The starting design is a 112-residue nanobody set against a eukaryotic SCP domain-containing protein, with its CDR2 lying where the target's helices meet its strands.

Target sequence: MASTGKFHHRVNKSYGENLYAGSDSDKAVKTWYNEKNKYDYSRPGFSSATGHFTQLVWKSSKKIGIGMASSSGMTYVVANFYPAGNYISQFEENVS

Starting nanobody: EVQLVESGGGLVQAGGSLRLSCVASGIITDDQLLAWYRQPPGNERDWVATIFRIITLYADSVKGRFTVSRDNAKNTLYLQMNSLEPEDTATYYCWDFTNNIWGQGTLVTVSS

A model of the two together, with the target as the first chain:
Amino acid sequence: MASTGKFHHRVNKSYGENLYAGSDSDKAVKTWYNEKNKYDYSRPGFSSATGHFTQLVWKSSKKIGIGMASSSGMTYVVANFYPAGNYISQFEENVS
Amino acid sequence: EVQLVESGGGLVQAGGSLRLSCVASGIITDDQLLAWYRQPPGNERDWVATIFRIITLYADSVKGRFTVSRDNAKNTLYLQMNSLEPEDTATYYCWDFTNNIWGQGTLVTVSS
């Protein structure tokens, strides 16, 4: 499914977006958070492998909108973050 | 050795409300992924709600009736349960995914 890092980077929206599609809605935030295991704190920055994690924890994002839907055994979760995270020059101060 | 202790369970009539608390022995911060699960009698443990920073998610069966919240100053996770139904009868557990720690559970019984 879509990557919020790529989506934010290509679309240049005022909000960030994390997407999840899977069998279990309880796994949405876990899946985004687990990308932390791939994040290199010695080289702060964007990666498609870690973009959901960095948006999830982005300190400057203050509000969130959440949508969830289930259909035919699939669960979809979208989270929109305001202001958007994952700005290339701001990772060190926003991702702990 | 962080420990989680749930409380607030009990017997309540259908349509009633109950607030569960989960007190951590250590510090709770916004960086912890915390959740409520429940185990109905004779069944597997089911997900109820998740909270991380500004994000809350709910299972379809409880959405609109249950609210998860957190008070970091008190190291406490809450589950407000309204419009309770007999199907909500279960042992309710809090879980800290970040540290992989479960509480011991608190029993909620909803009578018709």

Numbering is sequential along each chain, not by an antibody scheme. In CDR2, Phe52, Ile55 and Leu57 cover a hydrophobic patch that includes target Val29, Leu56, Ile64, Ile66 and Met68, while Arg53 hydrogen-bonds to the target's backbone. Nanobody Leu33, Tyr37, Trp47, Trp95 and Phe97 line the largely helical stretch from target Ser25 to Asn34. All structures here are computed, and every effect on binding is judged from a prediction model's rating of the interface, not measured.

## Mutant 1: positions 33, 53 and 57

Leu33→Trp, Arg53→Asn and Leu57→Tyr together score far below the starting design. Both leucines lean on target Val29, and the arginine reaches the backbone of target Leu56 and Trp58. Bulky rings may crowd the patch and asparagine may fall short, but the mutant cannot be placed reliably enough to tell.

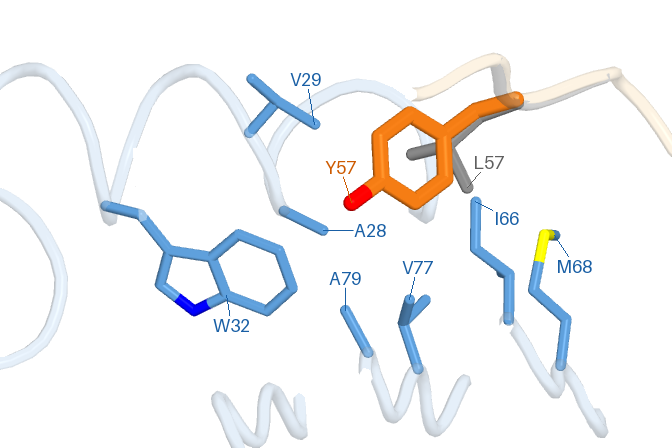
Leu57→Tyr laid onto the parent's pose near target Val29, Ile66 and Met68, with the old side chain gray, the new one orange and target residues blue. The close-ups each come from a single predicted structure, whose polar contacts are dashed; the discussion ignores those that don't recur across predictions.

## Mutant 2: positions 52 and 53

Pairing Phe52→Trp with Arg53→Leu is predicted to weaken binding greatly. Phe52 sits among target Val29, Tyr33, Leu56 and Val57, where an indole may not fit, and leucine cannot replace arginine's side-chain hydrogen bonds. No trustworthy pose emerges.

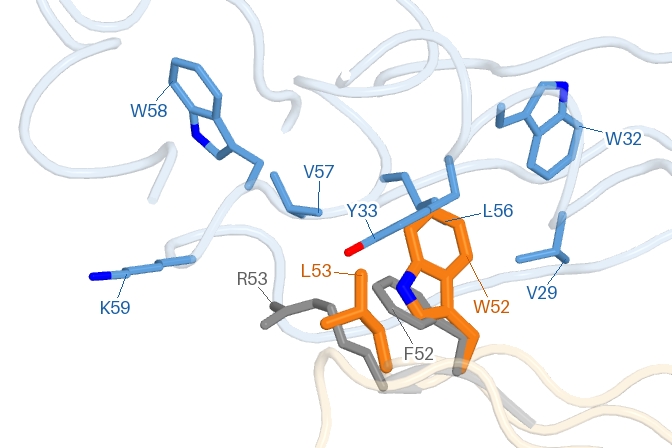
Phe52→Trp and Arg53→Leu overlaid on the parent's pose, beside target Tyr33, Leu56 and Trp58.

## Mutant 3: positions 55, 57 and 95

With Ile55→Val, Leu57→Ala and Trp95→Gln, the nanobody is a poorer predicted binder. The original aliphatic pair shares target Ile66, and the tryptophan rests against target Lys30. All three swaps remove nonpolar surface, a plausible cost, though the new arrangement is uncertain.

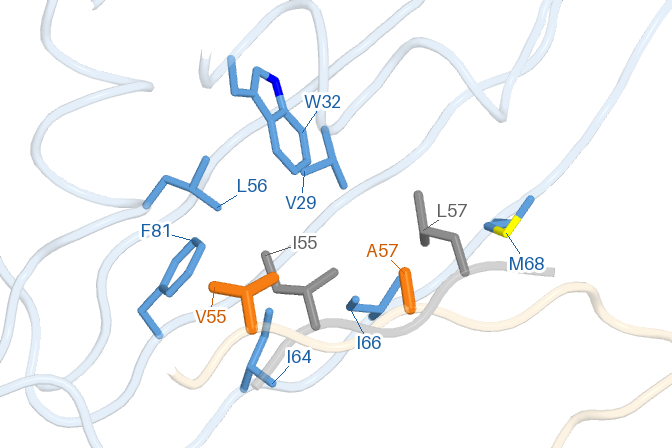
Ile55→Val and Leu57→Ala with target Leu56, Ile64, Ile66 and Met68.

## Mutant 4: positions 53 and 56

Arg53→Ala plus Thr56→Met is predicted to be deleterious. Thr56 only grazes target Ile66, whereas Arg53 bonds to the target's backbone and lies against its Val57. Losing the arginine seems the likelier cause, but there is no dependable pose to check.

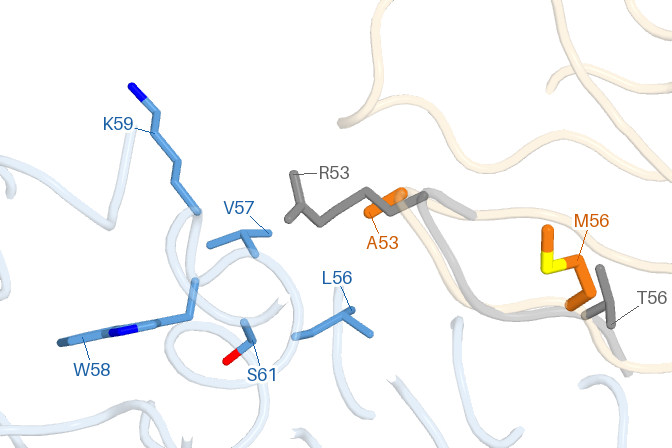
Arg53→Ala and Thr56→Met, shown with target Leu56, Val57 and Trp58.

## Mutant 5: positions 55 and 97

The mutant carrying Ile55→Glu and Phe97→Leu is predicted to bind much worse. Ile55 nestles among target Leu56, Ile64, Ile66 and Phe81, and Phe97 meets target Lys30 and Asn34. The mutant's placement is unresolved, but burying a carboxylate in that greasy pocket would probably be expensive.

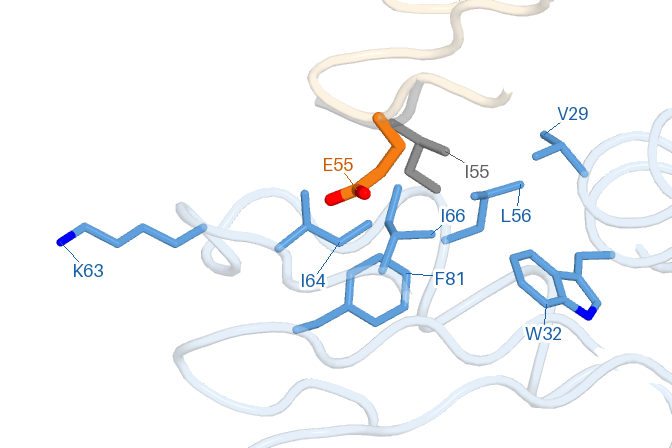
Ile55→Glu superimposed on the parent's pose among target Leu56, Ile64, Ile66 and Phe81.

## Mutant 6: position 58

On its own, Tyr58→Trp is predicted to be neutral. The larger ring settles against target Met68, which the tyrosine only brushes. The added contact brings no evident gain, and the swap is not kept.

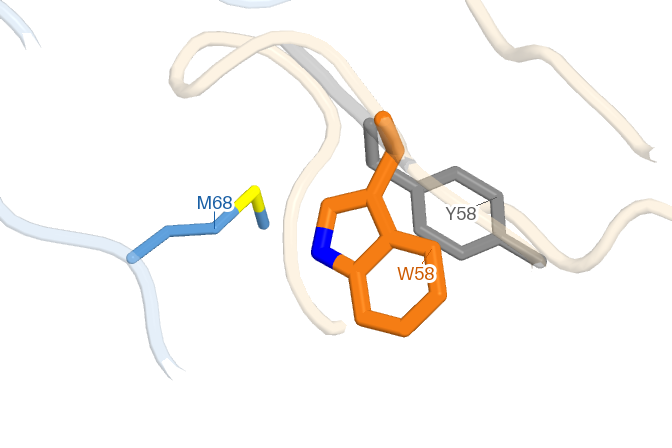
Tyr58→Trp next to target Met68.

## Mutant 7: positions 55 and 95

Ile55→Tyr with Trp95→Asp scores about level with the parent sequence, which stays unchanged. Tyrosine retains target Leu56, Ile64 and Phe81 but loses Ile66, and aspartate hardly reaches target Lys30. Nanobody Phe97 picks up target Tyr33, while Arg53 drops its bond to target Leu56. The pocket apparently accepts a ring, and Trp95 looks dispensable here.

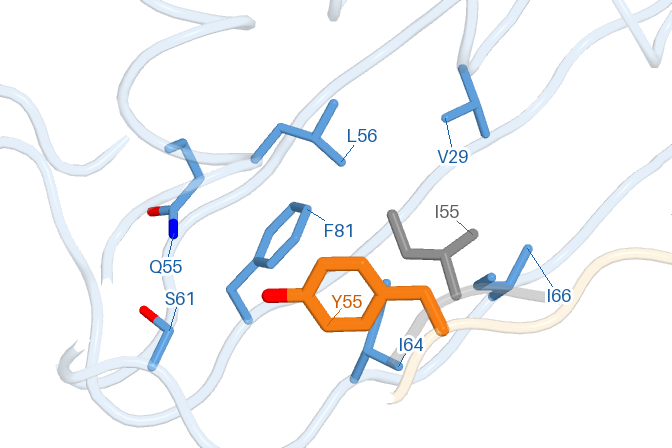
Ile55→Tyr among target Leu56, Ile64 and Phe81.

## Mutant 8: positions 54, 55 and 56

Three adjacent swaps, Ile54→Val, Ile55→Trp and Thr56→Met, are predicted to weaken binding. In the parent sequence, Ile54 lies along target Lys63 and Ile64, beside the pocket holding nanobody Ile55. Tryptophan may exceed the room that suffices for tyrosine, although its effect is not isolated and the pose is unreliable.

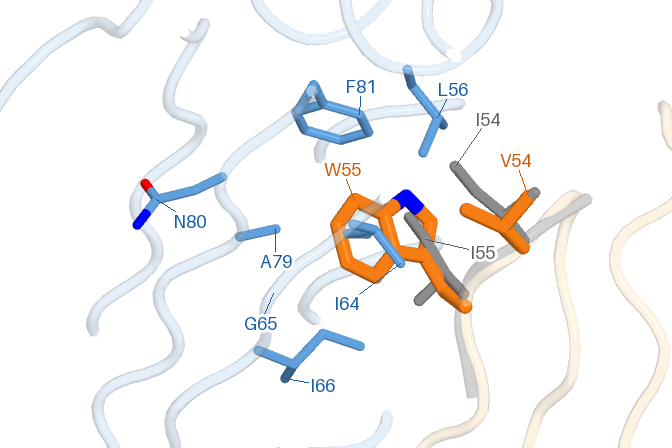
Ile55→Trp and Ile54→Val laid onto the parent's pose near target Leu56, Ile64 and Phe81.

## Mutant 9: position 57

Leu57→Val alone scores far below the parent sequence. Leucine spans target Val29, Ile66 and Met68, and with valine the nanobody finds no convincing placement. Since both are hydrophobic, the site probably depends on leucine's reach and shape.

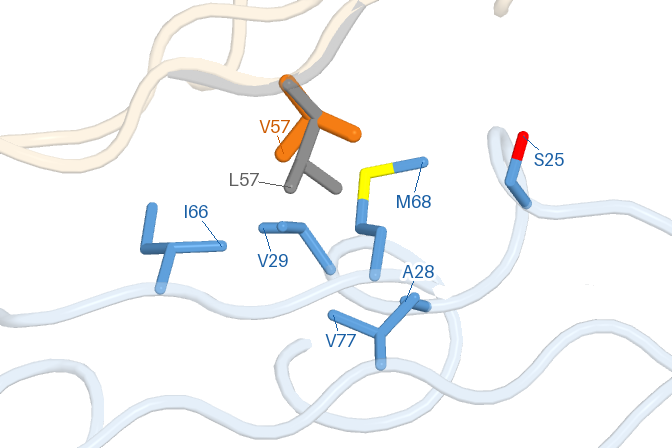
Leu57→Val overlaid on the parent's pose, facing target Val29, Ile66 and Met68.

## Mutant 10: positions 52 and 56

Phe52→Val and Thr56→Ile give a far better predicted binder, which becomes the parent sequence. Valine keeps target Tyr33 and Leu56 while giving up Val29 and Val57, and nanobody Ile56 still only skims target Ile66. Nanobody Asp31 now meets target Val57. Arg53 gains contact with target Lys59 and trades its backbone bond at target Leu56 for one at Ser61. A smaller residue 52 may let the loops seat better, but either swap could be responsible.

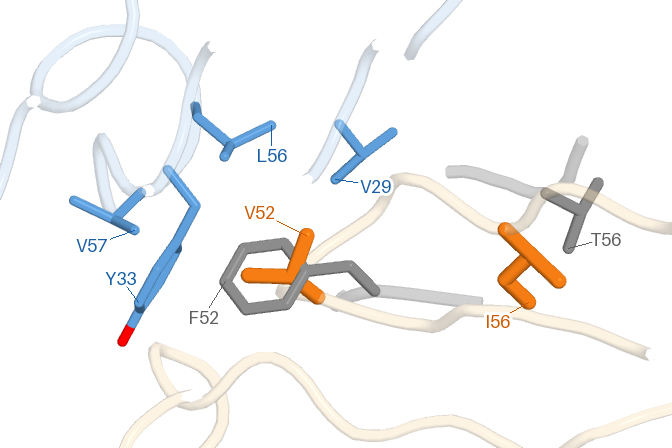
Phe52→Val and Thr56→Ile, shown with target Val29, Tyr33, Leu56 and Val57.

## Mutant 11: positions 31, 33 and 97

Combining Asp31→Tyr, Leu33→Val and Phe97→Lys is predicted to be strongly deleterious. All three original residues touch target Tyr33, Asp31 through its own backbone. Valine may cover the helix less well, and lysine may be repelled by target Lys30, but without a credible pose both ideas remain conjecture.

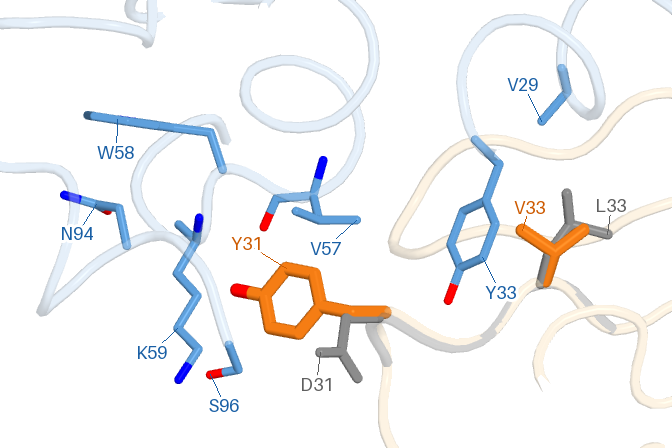
Asp31→Tyr and Leu33→Val placed on the parent's pose near target Val29, Tyr33 and Val57.

## Mutant 12: position 32

Gln32→Asp leaves predicted binding about the same and is not carried forward. Either residue makes only glancing contact with target Tyr33. Nanobody Arg53 exchanges its bonds to the backbone of target Trp58 and Ser61 for one to Val57, and nanobody Asp31 slips off that valine. The arginine seems to have some freedom in its partners.

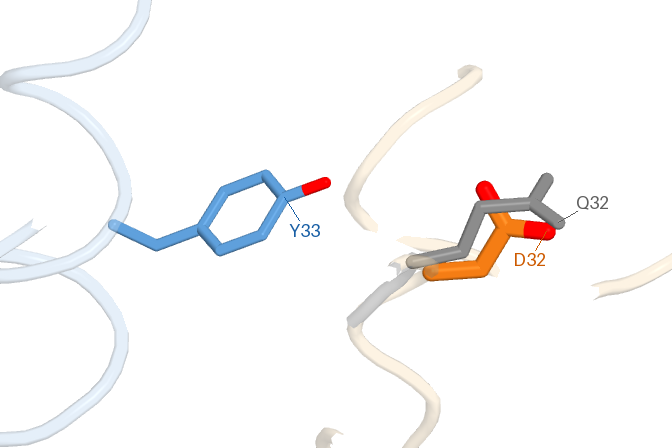
Gln32→Asp beside target Tyr33.

## Mutant 13: positions 55, 97 and 100

Together, Ile55→Val, Phe97→Gln and Asn100→Asp are predicted to strengthen binding, and all three enter the parent sequence. Val55 holds target Leu56 and Ile64 and gains Phe81, releasing Val29, Trp32 and Ile66. Gln97 keeps only target Lys30, and residue 100 has no lasting contact before or after.

Nanobody Leu57 shifts from target Ile66 to Met68, while nanobody Leu33 and Trp95 lose target Val29 and Lys30, respectively. These contacts, mostly losses, do not readily explain the gain. Val55 also appears in mutant 3, which suggests that the accompanying swaps or the earlier background account for that loss.

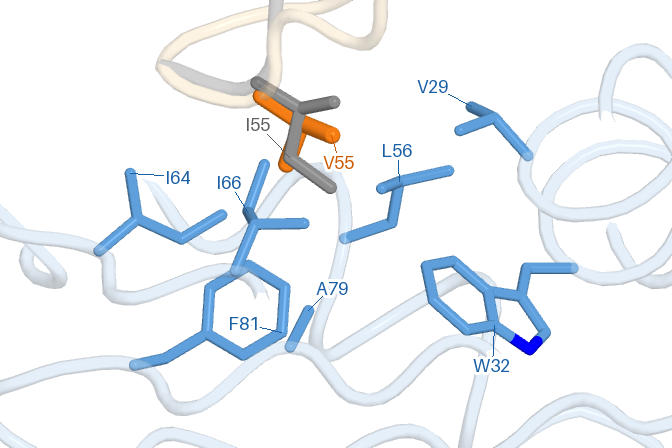
Ile55→Val among target Leu56, Ile64, Ile66 and Phe81.

## Mutant 14: positions 32 and 97

Gln32→Glu with Gln97→Phe is predicted to be neutral, so neither is kept. Residue 32 stays at the fringe of target Tyr33, while the restored phenylalanine adds target Tyr33 and Asn34 to its Lys30 contact. Nanobody Tyr37 also gains a hydrogen bond to that lysine, without apparent benefit.

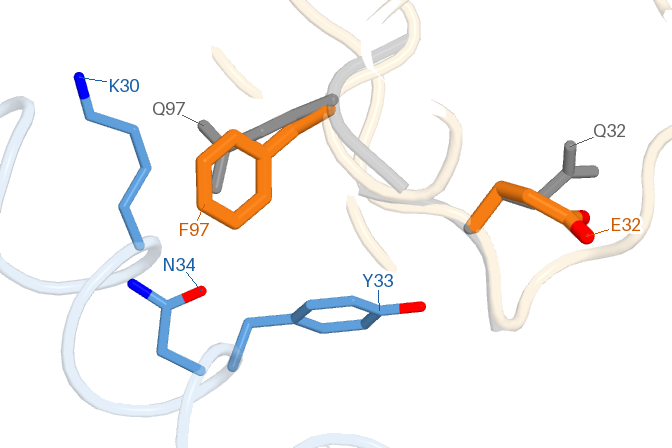
Gln97→Phe and Gln32→Glu with target Lys30, Tyr33 and Asn34.

## Mutant 15: positions 52, 54 and 98

Val52→Phe, Ile54→His and Thr98→Glu make a much poorer predicted binder. In the parent sequence, Ile54 runs along target Ser61 to Ile64, Val52 touches target Tyr33 and Leu56, and Thr98 hydrogen-bonds to that tyrosine. Renewed bulk at 52 might undo the seating seen in mutant 10, but the pose is indeterminate and any of the three could contribute.

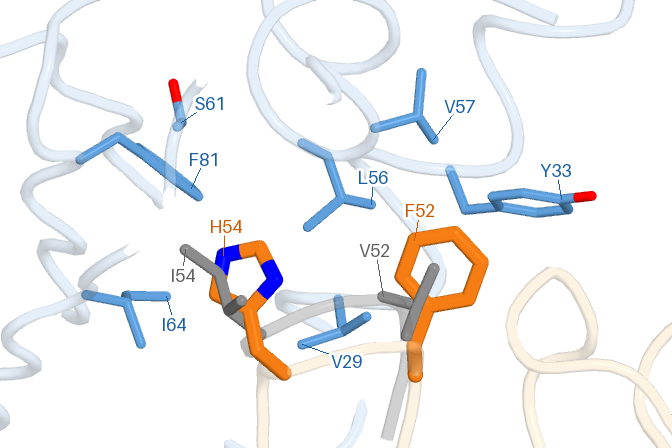
Ile54→His and Val52→Phe near target Tyr33, Leu56, Ser61 and Ile64.

## Mutant 16: position 97

By itself, Gln97→Phe scores on a par with the parent sequence, and glutamine stays. The ring again covers target Lys30, Tyr33 and Asn34. Nanobody Leu33, Tyr37 and Leu57 regain target Val29, Lys30 and Ile66, respectively. Because this reversal is neutral, the gain in mutant 13 more likely comes from Val55, Asp100 or both.

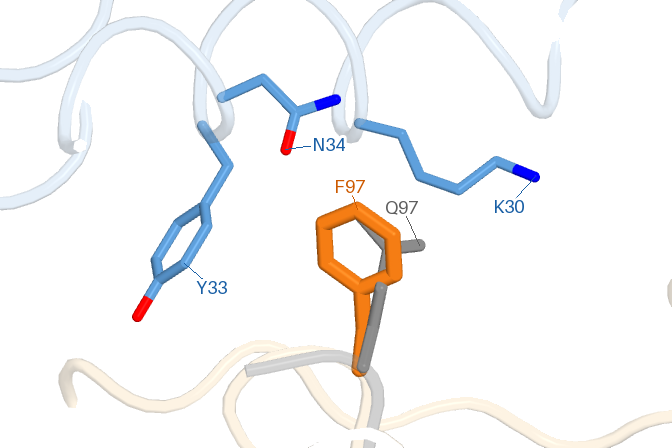
Gln97→Phe against target Lys30, Tyr33 and Asn34.

## Mutant 17: positions 31, 32 and 57

With Asp31→Val, Gln32→Val and Leu57→Val, the nanobody is predicted to bind worse. Val31 preserves the backbone bond to target Tyr33, and Val32 remains peripheral. At nanobody position 57, valine keeps target Val29 but exchanges Met68 and Val77 for Ile66, consistent with the shorter reach suspected in mutant 9. Among other losses, nanobody Tyr37 no longer bonds to target Asp26. Arg53 also comes close to the like charge of target Lys62.

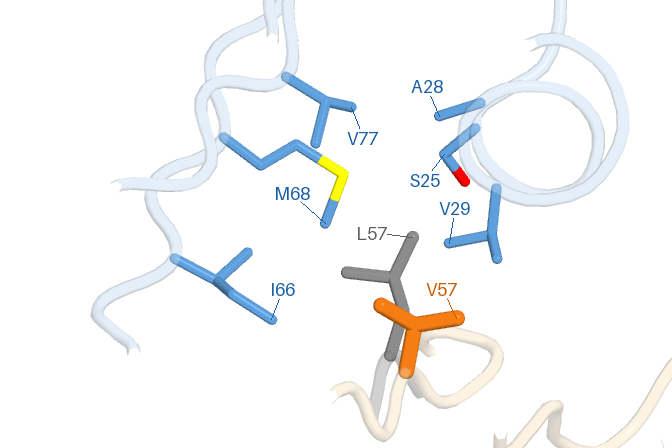
Leu57→Val with target Val29, Ile66, Met68 and Val77.

## Mutant 18: position 34

The single swap Leu34→Phe is predicted to be beneficial and joins the parent sequence. Neither side chain makes sustained contact with the target, so the interface offers no direct explanation. The ring may alter packing within the nanobody and help support CDR1.

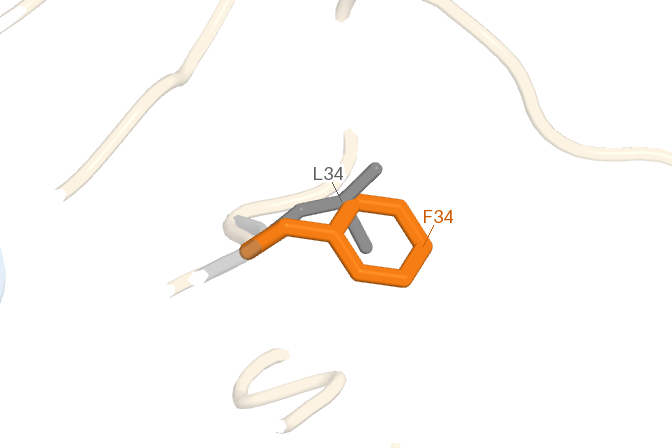
Leu34→Phe, with no target residue near enough to be drawn.

## Mutant 19: positions 31, 56 and 98

Asp31→Ile, Ile56→Met and Thr98→Phe score far below the parent sequence. Ile31 keeps the earlier contacts and adds target Ser96, and Met56 remains marginal at target Ile66. Phe98 lies against target Lys36, abandoning threonine's hydrogen bond and packing with target Tyr33. Although nanobody Trp95 and Gln97 gain contacts, Leu33, Tyr37 and Ile54 lose theirs with target Lys30, Asp26 and Ser61, respectively. Removing Thr98 is a plausible cause, though it is never tested alone.

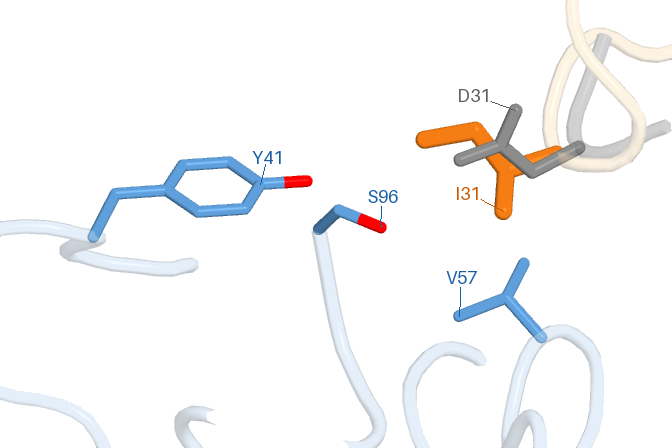
Asp31→Ile near target Tyr41, Val57 and Ser96.

## What this target wants

The best design is mutant 18, a far better predicted binder than the start, with a confidently modelled interface. It carries Leu34→Phe, Phe52→Val, Ile55→Val, Thr56→Ile, Phe97→Gln and Asn100→Asp.

Final nanobody: EVQLVESGGGLVQAGGSLRLSCVASGIITDDQLFAWYRQPPGNERDWVATIVRIVILYADSVKGRFTVSRDNAKNTLYLQMNSLEPEDTATYYCWDQTNDIWGQGTLVTVSS

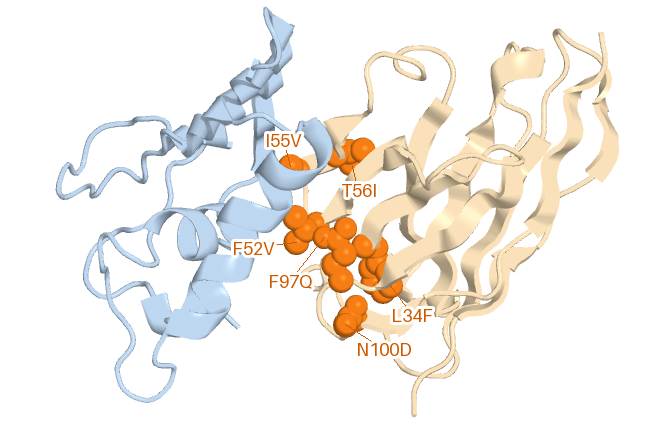
The whole final complex, with the target pale blue, the nanobody pale orange and side chains that differ from the start as orange spheres.

The predictions favor a CDR2 that fits the target's hydrophobic patch with aliphatic side chains of the appropriate length. The clearest case is leucine at 57, reaching target Val29, Met68 and Val77. Valines at 52 and 55 flank target Leu56, and Ile54 follows the target's strand, though the evidence for these comes from combined swaps. Arginine at 53 ties the loop to the backbone of target Trp58, Lys59 and Ser61, and every mutant lacking it scores lower, always with other swaps present.

Along the helix, the favored design surrounds target Tyr33 with nanobody Leu33, Thr98 and the backbone of Asp31, while framework Tyr37 and Trp47 hold target Asp26. Phenylalanine at nanobody position 34 is predicted to help without steady target contact. Positions 32, 58, 95 and 97 tolerate some change, and extra contact at 58 or 97 earns no predicted gain.

The predictions argue most directly against shortening nanobody Leu57. More tentatively, they disfavor large rings at 52, a negative charge or tryptophan at 55, and giving up the hydrogen bonds of Arg53 or Thr98.